Side-chain chemistry at the interface of a nanobody and a bacterial SH3 domain-containing protein

The starting design was a nanobody that sat against the strands and loops of an SH3 domain-containing protein from Pseudomonadota. Every structure and change in binding described here is a computational prediction, and none was observed experimentally.

Target sequence: MHYIFPDGTFVIATKSYQRFYDDPIVLKAGEAALPIGGKETDIEGWLWCRGDDGREGWVPESWLRQDGSRRIAIRDYNAIELSVASGDRLALIFSEGGYLFCRSREGETGWLPDGIMRLDAGN

Starting nanobody sequence: EVQLVESGGGLVQTGGSLRLSCTASGSISSFLYMGWYRQVPGTQYELVAGIFSSGYTNYEDSVKGRFTISRDNAKNTLYLQMNSLKPEDTGMYYCAGQKLPFSLPSWGQGTQVTVSS

Residues are numbered sequentially along each chain, without an antibody numbering scheme. The target's Phe20 was surrounded by the binder's Tyr33 in CDR1, Ala96, Gln98 and Pro105 in CDR3, and framework Tyr37 and Trp107. CDR2 lay across the target's Asp23 and its strand from Gly54 to Glu56, while CDR1 and CDR3 both reached the target's Trp48. Each trial mutated the best binder so far, termed the working design, and was compared with it.

The first trial made Tyr33Ile and Phe52Thr on the binder, and predicted binding fell. Ile33 kept the target's Phe20 and Tyr21 and reached Trp48. In CDR2, Thr52 hydrogen-bonded to the target's Glu56 but gave up Tyr21, Asp23 and Pro24, and the pose shifted. Threonine was probably too small to cover the surface that the ring had spanned.

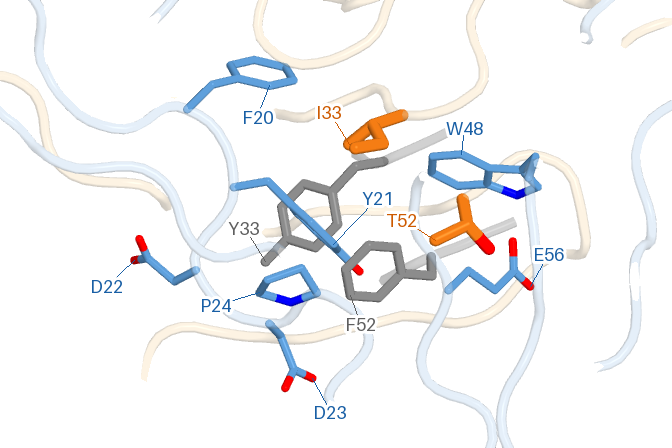
Tyr33Ile and Phe52Thr near target Phe20, Tyr21, Asp23 and Glu56, with old side chains gray, new ones orange and target residues blue. Dashes in these pictures mark polar contacts in a single prediction; some don't hold up in repeat predictions, and the text doesn't count them.

When the binder took on Gln98Tyr and Phe102Lys in CDR3, its predicted engagement was enhanced, and this became the working design. Gln98 had touched only the target's Phe20, whereas Tyr98 also lay against Trp48 and Trp58 and hydrogen-bonded to the latter. A ring with a polar tip plausibly suited this aromatic cluster. Lys102 found no stable partner, abandoning a patch around the target's Tyr99, Trp111 and Pro113 that therefore appeared dispensable.

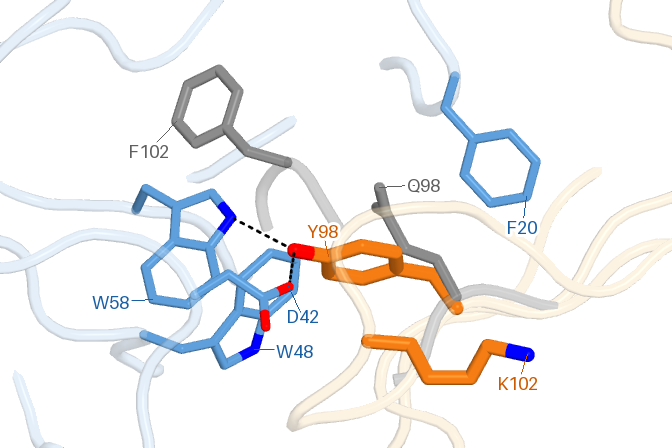
Gln98Tyr and Phe102Lys with target Phe20, Asp42, Trp48 and Trp58, the old binder laid onto the new pose.

With Leu32Ile and Phe52Tyr in place, modelled binding was much weaker than for the working design. In CDR1, Ile32 still touched the target's Trp48. Tyr52 hydrogen-bonded to the backbone of target Asp22 but lost Tyr21 and Pro24, and the binder's Tyr98 parted from Trp48. The new bond may have been poor compensation for the lost packing.

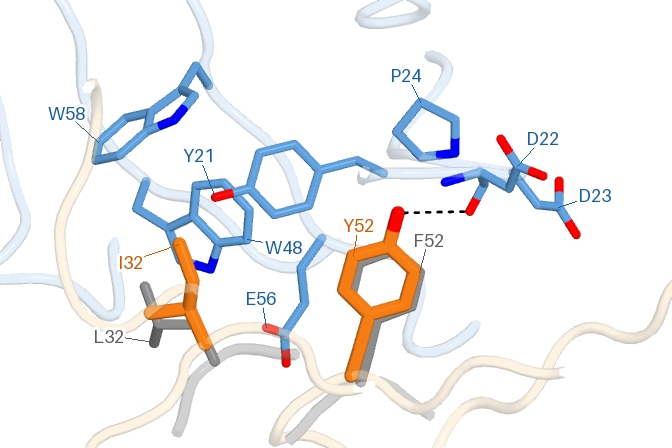
Leu32Ile and Phe52Tyr among target Tyr21, Asp22, Pro24 and Trp48.

Leu32Arg and Ser53Ile lowered predicted binding sharply, and the binder could not be placed reliably. Leu32 had rested on the target's Trp48, and Ser53 in CDR2 had hydrogen-bonded to its Arg50 and Glu56. Putting a charge at the hydrophobic contact or removing the hydroxyl from the polar one could each have been responsible.

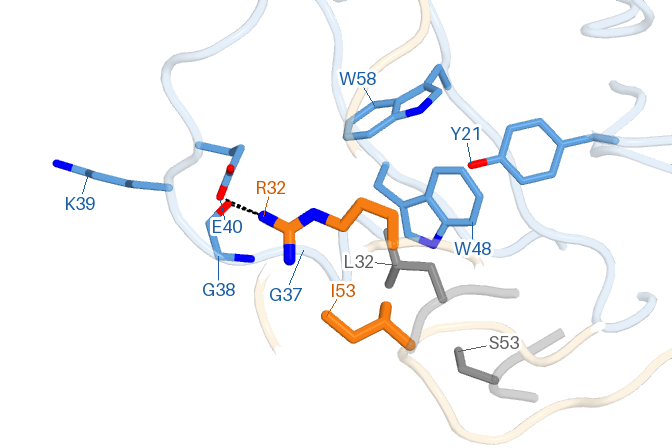
Leu32Arg and Ser53Ile, shown with target Tyr21, Glu40, Trp48 and Trp58.

Given Leu32Ile and Ala96Phe, the binder's engagement was expected to be severely impaired, and its position was again uncertain. Ala96 had been tucked against the target's Phe20, where a second ring may have lacked room. Isoleucine, which branches closer to the backbone than leucine, may also have fitted poorly beside the target's Trp48.

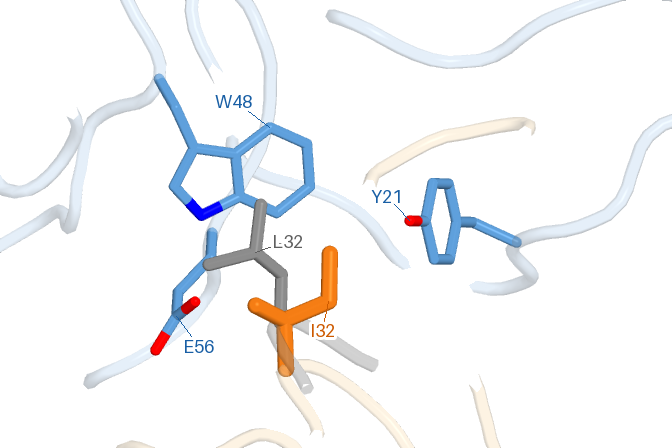
Leu32Ile with target Tyr21, Trp48 and Glu56.

With Tyr98Leu and Pro101Arg, computed binding was about the same, and the working design was retained. Leu98 stayed against the target's Phe20 and Trp48 but lost Trp58 and its hydrogen bond. Arg101, like the proline, only grazed the target's Glu40. Hydrophobic bulk at position 98 seemed to do much of the work, unless the arginine concealed a loss.

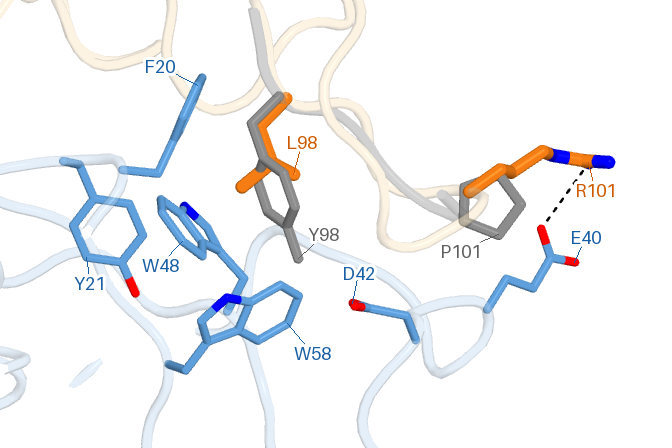
Tyr98Leu and Pro101Arg beside target Phe20, Glu40, Trp48 and Trp58.

Leu32Ile and Tyr33Leu brought a steep fall in predicted binding and left no trustworthy pose. These CDR1 neighbours had covered the target's Trp48, Phe20 and Tyr21. Both replacements remained hydrophobic, which suggested that shape mattered here as well.

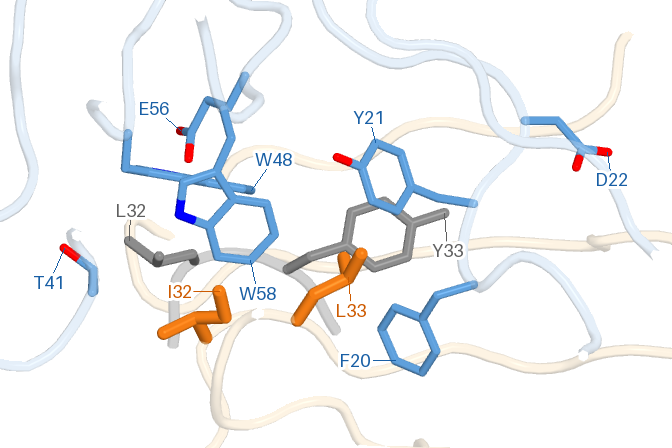
Leu32Ile and Tyr33Leu with target Phe20, Tyr21 and Trp48.

Once the binder carried Asn58Leu and Tyr98Asp, its modelled engagement was badly impaired. In CDR2, Leu58 touched the target's Asp22 and Asp23 as the asparagine had. Asp98 hydrogen-bonded to the target's Tyr21 and kept Phe20, but lost both tryptophans. A short carboxylate, costly to strip of water, was probably ill suited to these rings.

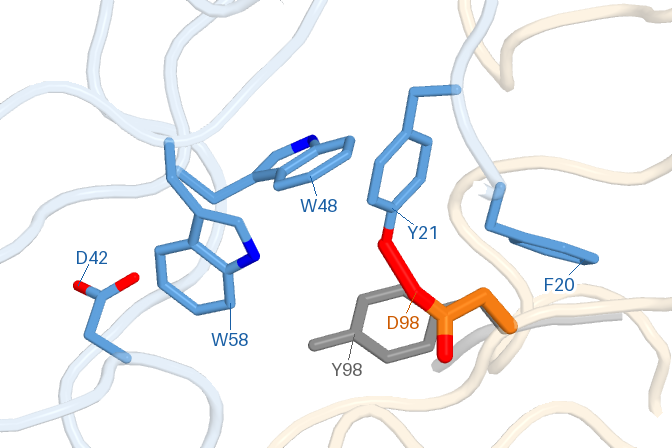
Tyr98Asp among target Phe20, Tyr21, Trp48 and Trp58.

With Tyr98Arg and Lys102Leu in place, predicted binding was far weaker. Arg98 hydrogen-bonded to the target's Tyr17 and stayed on Phe20, but it too left Trp48 and Trp58. Leu102 reached the target's Tyr99 and Pro113, recovering part of the patch that Phe102 had occupied. That gain evidently could not offset what was lost.

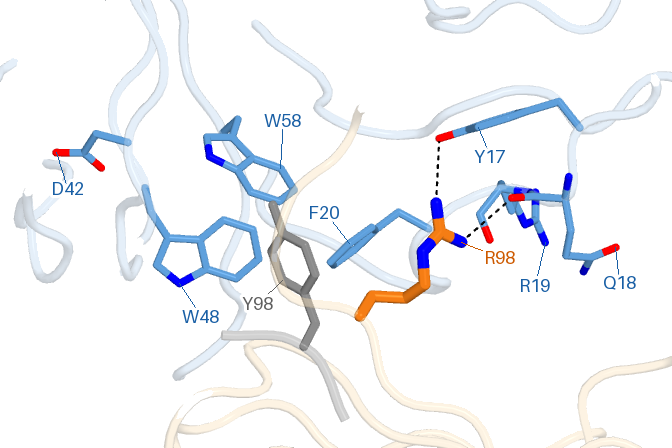
Tyr98Arg with target Tyr17, Phe20, Trp48 and Trp58.

Leu32Ala and Tyr56Arg reduced computed binding greatly, and no dependable pose emerged. Alanine removed most of the side chain that had met the target's Trp48. Tyr56 in CDR2 had lain along the target's Asp23, Gly54 and Arg55, where arginine might have paired with the aspartate but would also have faced a like charge.

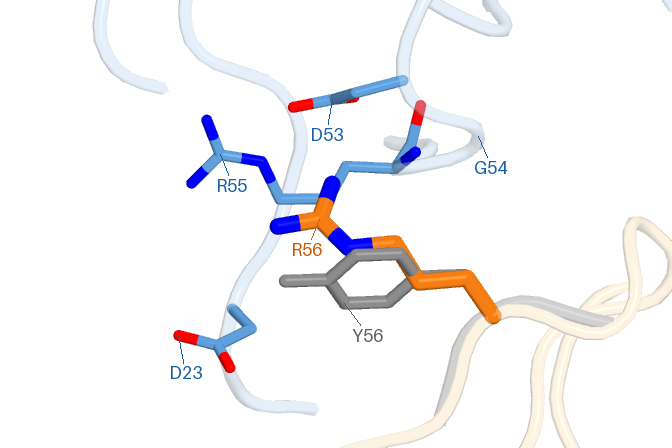
Tyr56Arg near target Asp23, Gly54 and Arg55, the variant laid onto the earlier design's pose.

When the binder took on Ser53Asp and Asn58Arg, its predicted engagement was strongly impaired, and its placement was unresolved. Aspartate at 53 could have been repelled by the target's Glu56, a hydrogen-bond partner of the serine. Arg58 looked complementary to the target's Asp22 and Asp23, but may have been too long for the asparagine's place.

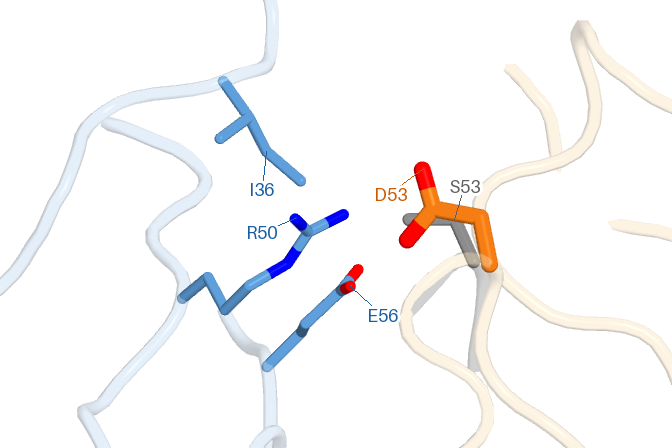
Ser53Asp near target Ile36, Arg50 and Glu56, the variant laid onto the earlier design's pose.

With Leu100Ser and Ser103Lys in CDR3, modelled binding was stronger, and both were carried into the working design. Leu100 had leaned on the target's Gly37, Thr41 and Trp58, whereas Ser100 hydrogen-bonded to the Thr41 backbone. Neither residue at 103 held a lasting contact. The serine may have suited this polar loop, and the lysine may have been attracted at a distance by the target's Glu40 and Asp42, but their effects were not separated.

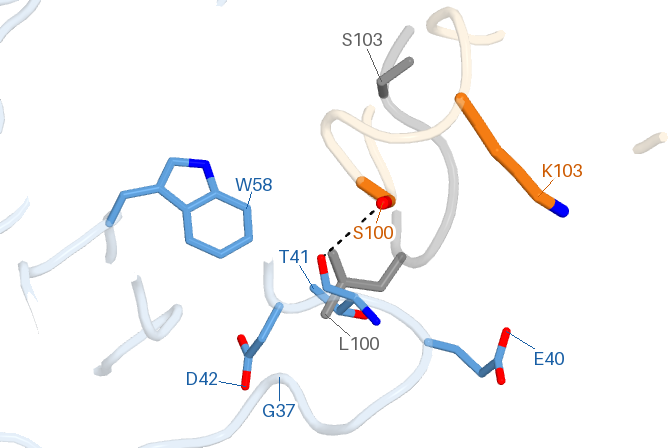
Leu100Ser and Ser103Lys with target Gly37, Glu40, Thr41, Asp42 and Trp58.

Ser54Lys and Tyr98Leu lowered predicted binding relative to this new working design. In CDR2, Lys54 reached the target's Ile36 but lost the serine's hydrogen bond to the backbone of target Gly54, and the binder's Ser53 released target Arg50. Leu98 touched only the target's Phe20 and Tyr21. Since leucine had been tolerated earlier, suspicion fell on a lysine placed beside Arg50, although this time Leu98 also missed Trp48.

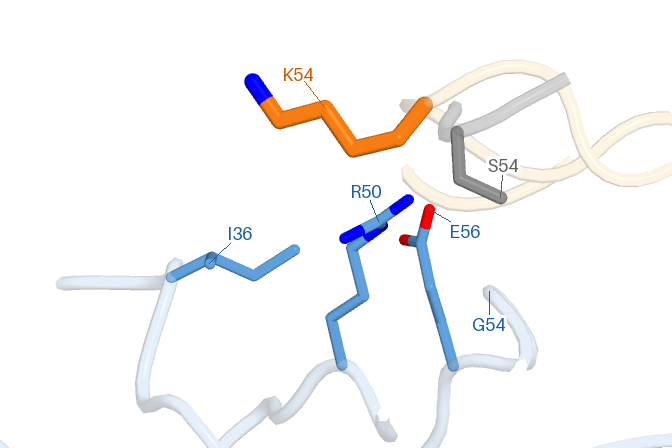
Ser54Lys beside target Ile36, Arg50, Gly54 and Glu56.

Given Tyr98Arg and Ser100Lys, the binder's engagement was expected to be greatly impaired. Lys100 traded the serine's bond to the target's Thr41 backbone for one to the Glu40 backbone. Arg98 retained only the target's Phe20, losing Tyr21, Trp48 and Trp58, which again suggested that a charged residue could not bridge the aromatic cluster.

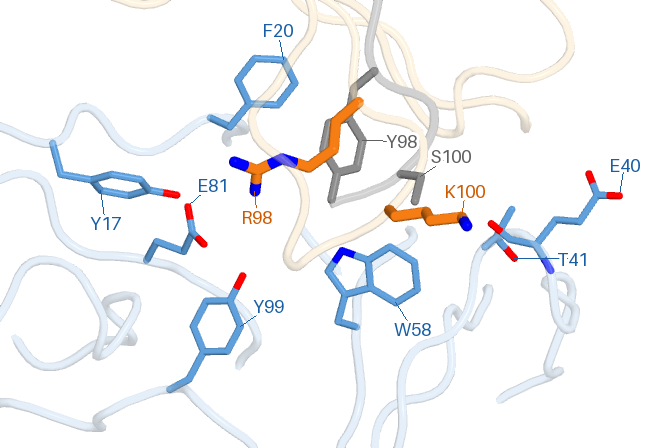
Tyr98Arg and Ser100Lys with target Phe20, Glu40, Thr41 and Trp58.

With Tyr56Phe and Gly97Gln in place, computed binding was much weaker. Phe56 kept the tyrosine's packing but could not hydrogen-bond to the target's Asp23. In CDR3, Gln97 scarcely met the target's Phe20, as had been true of glycine, yet the adjacent Tyr98 lost target Trp48 and its bond to Trp58. Either the missing hydroxyl or a reshaped CDR3 could have been the cause.

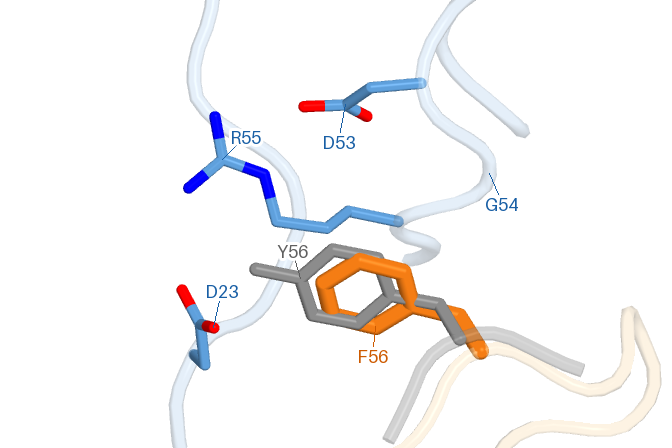
Tyr56Phe against target Asp23, Gly54 and Arg55.

Tyr33Leu and Pro105Asn sent predicted binding down sharply. Leu33 still met the target's Phe20 and Tyr21, but Asn105 lacked the proline's contact with Phe20, and the binder's Trp107 lost that ring too. The enclosure around Phe20 had apparently loosened.

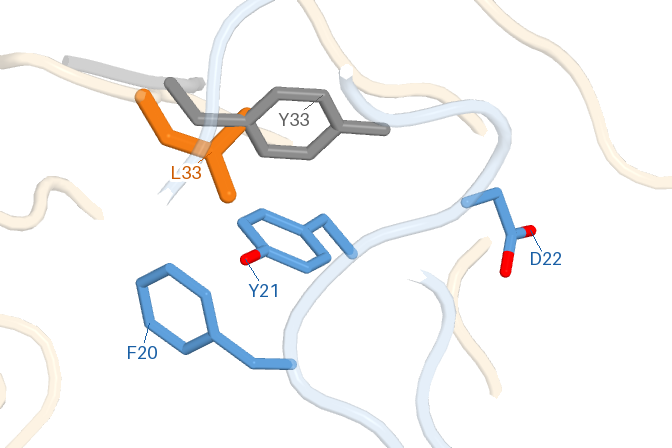
Tyr33Leu with target Phe20, Tyr21 and Asp22.

The best design overall combined Gln98Tyr, Leu100Ser, Phe102Lys and Ser103Lys, all in CDR3, and was predicted to bind far better than the starting design. In its confidently modelled interface, Pro101 and Lys102 lay against the target's Ile43, and Lys102 now hydrogen-bonded to the backbone of target Lys39 and Asp42.

Final nanobody sequence: EVQLVESGGGLVQTGGSLRLSCTASGSISSFLYMGWYRQVPGTQYELVAGIFSSGYTNYEDSVKGRFTISRDNAKNTLYLQMNSLKPEDTGMYYCAGYKSPKKLPSWGQGTQVTVSS

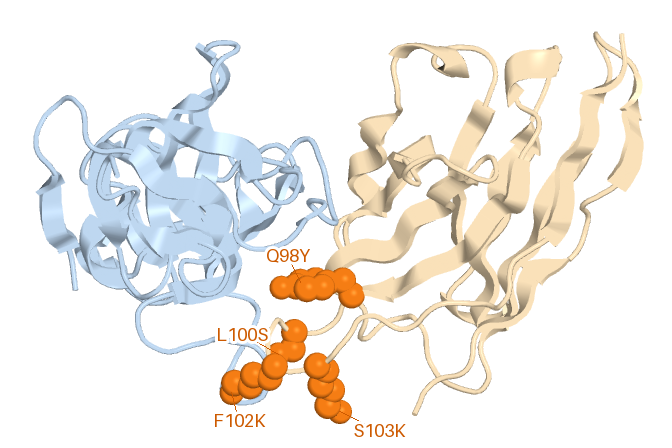
The final complex, with the target pale blue, the binder pale orange and the side chains that differ from the start as orange spheres.

Because mutations came in pairs, the preferences at individual positions remained inferences. The predictions favored enclosing the target's Phe20 with the binder's Tyr33, Tyr37, Ala96, Pro105 and Trp107, and bridging from it to the target's Trp48 and Trp58 with a large uncharged residue at 98, preferably tyrosine, preceded by Gly97. They favored leucine at 32 against Trp48, since every pair that replaced it fared much worse. In CDR2, they favored phenylalanine at 52, small hydroxyl side chains at 53 and 54 facing the target's Arg50 and Glu56, and Tyr56 and Asn58 beside its Asp23. Near the target's acidic loop from Glu40 to Asp42, they favored serine at 100 with lysines at 102 and 103. They argued against a charge at 98, extra bulk at 96, aliphatic replacements at 33, new charges in CDR2, and trading established aromatic packing for an isolated hydrogen bond.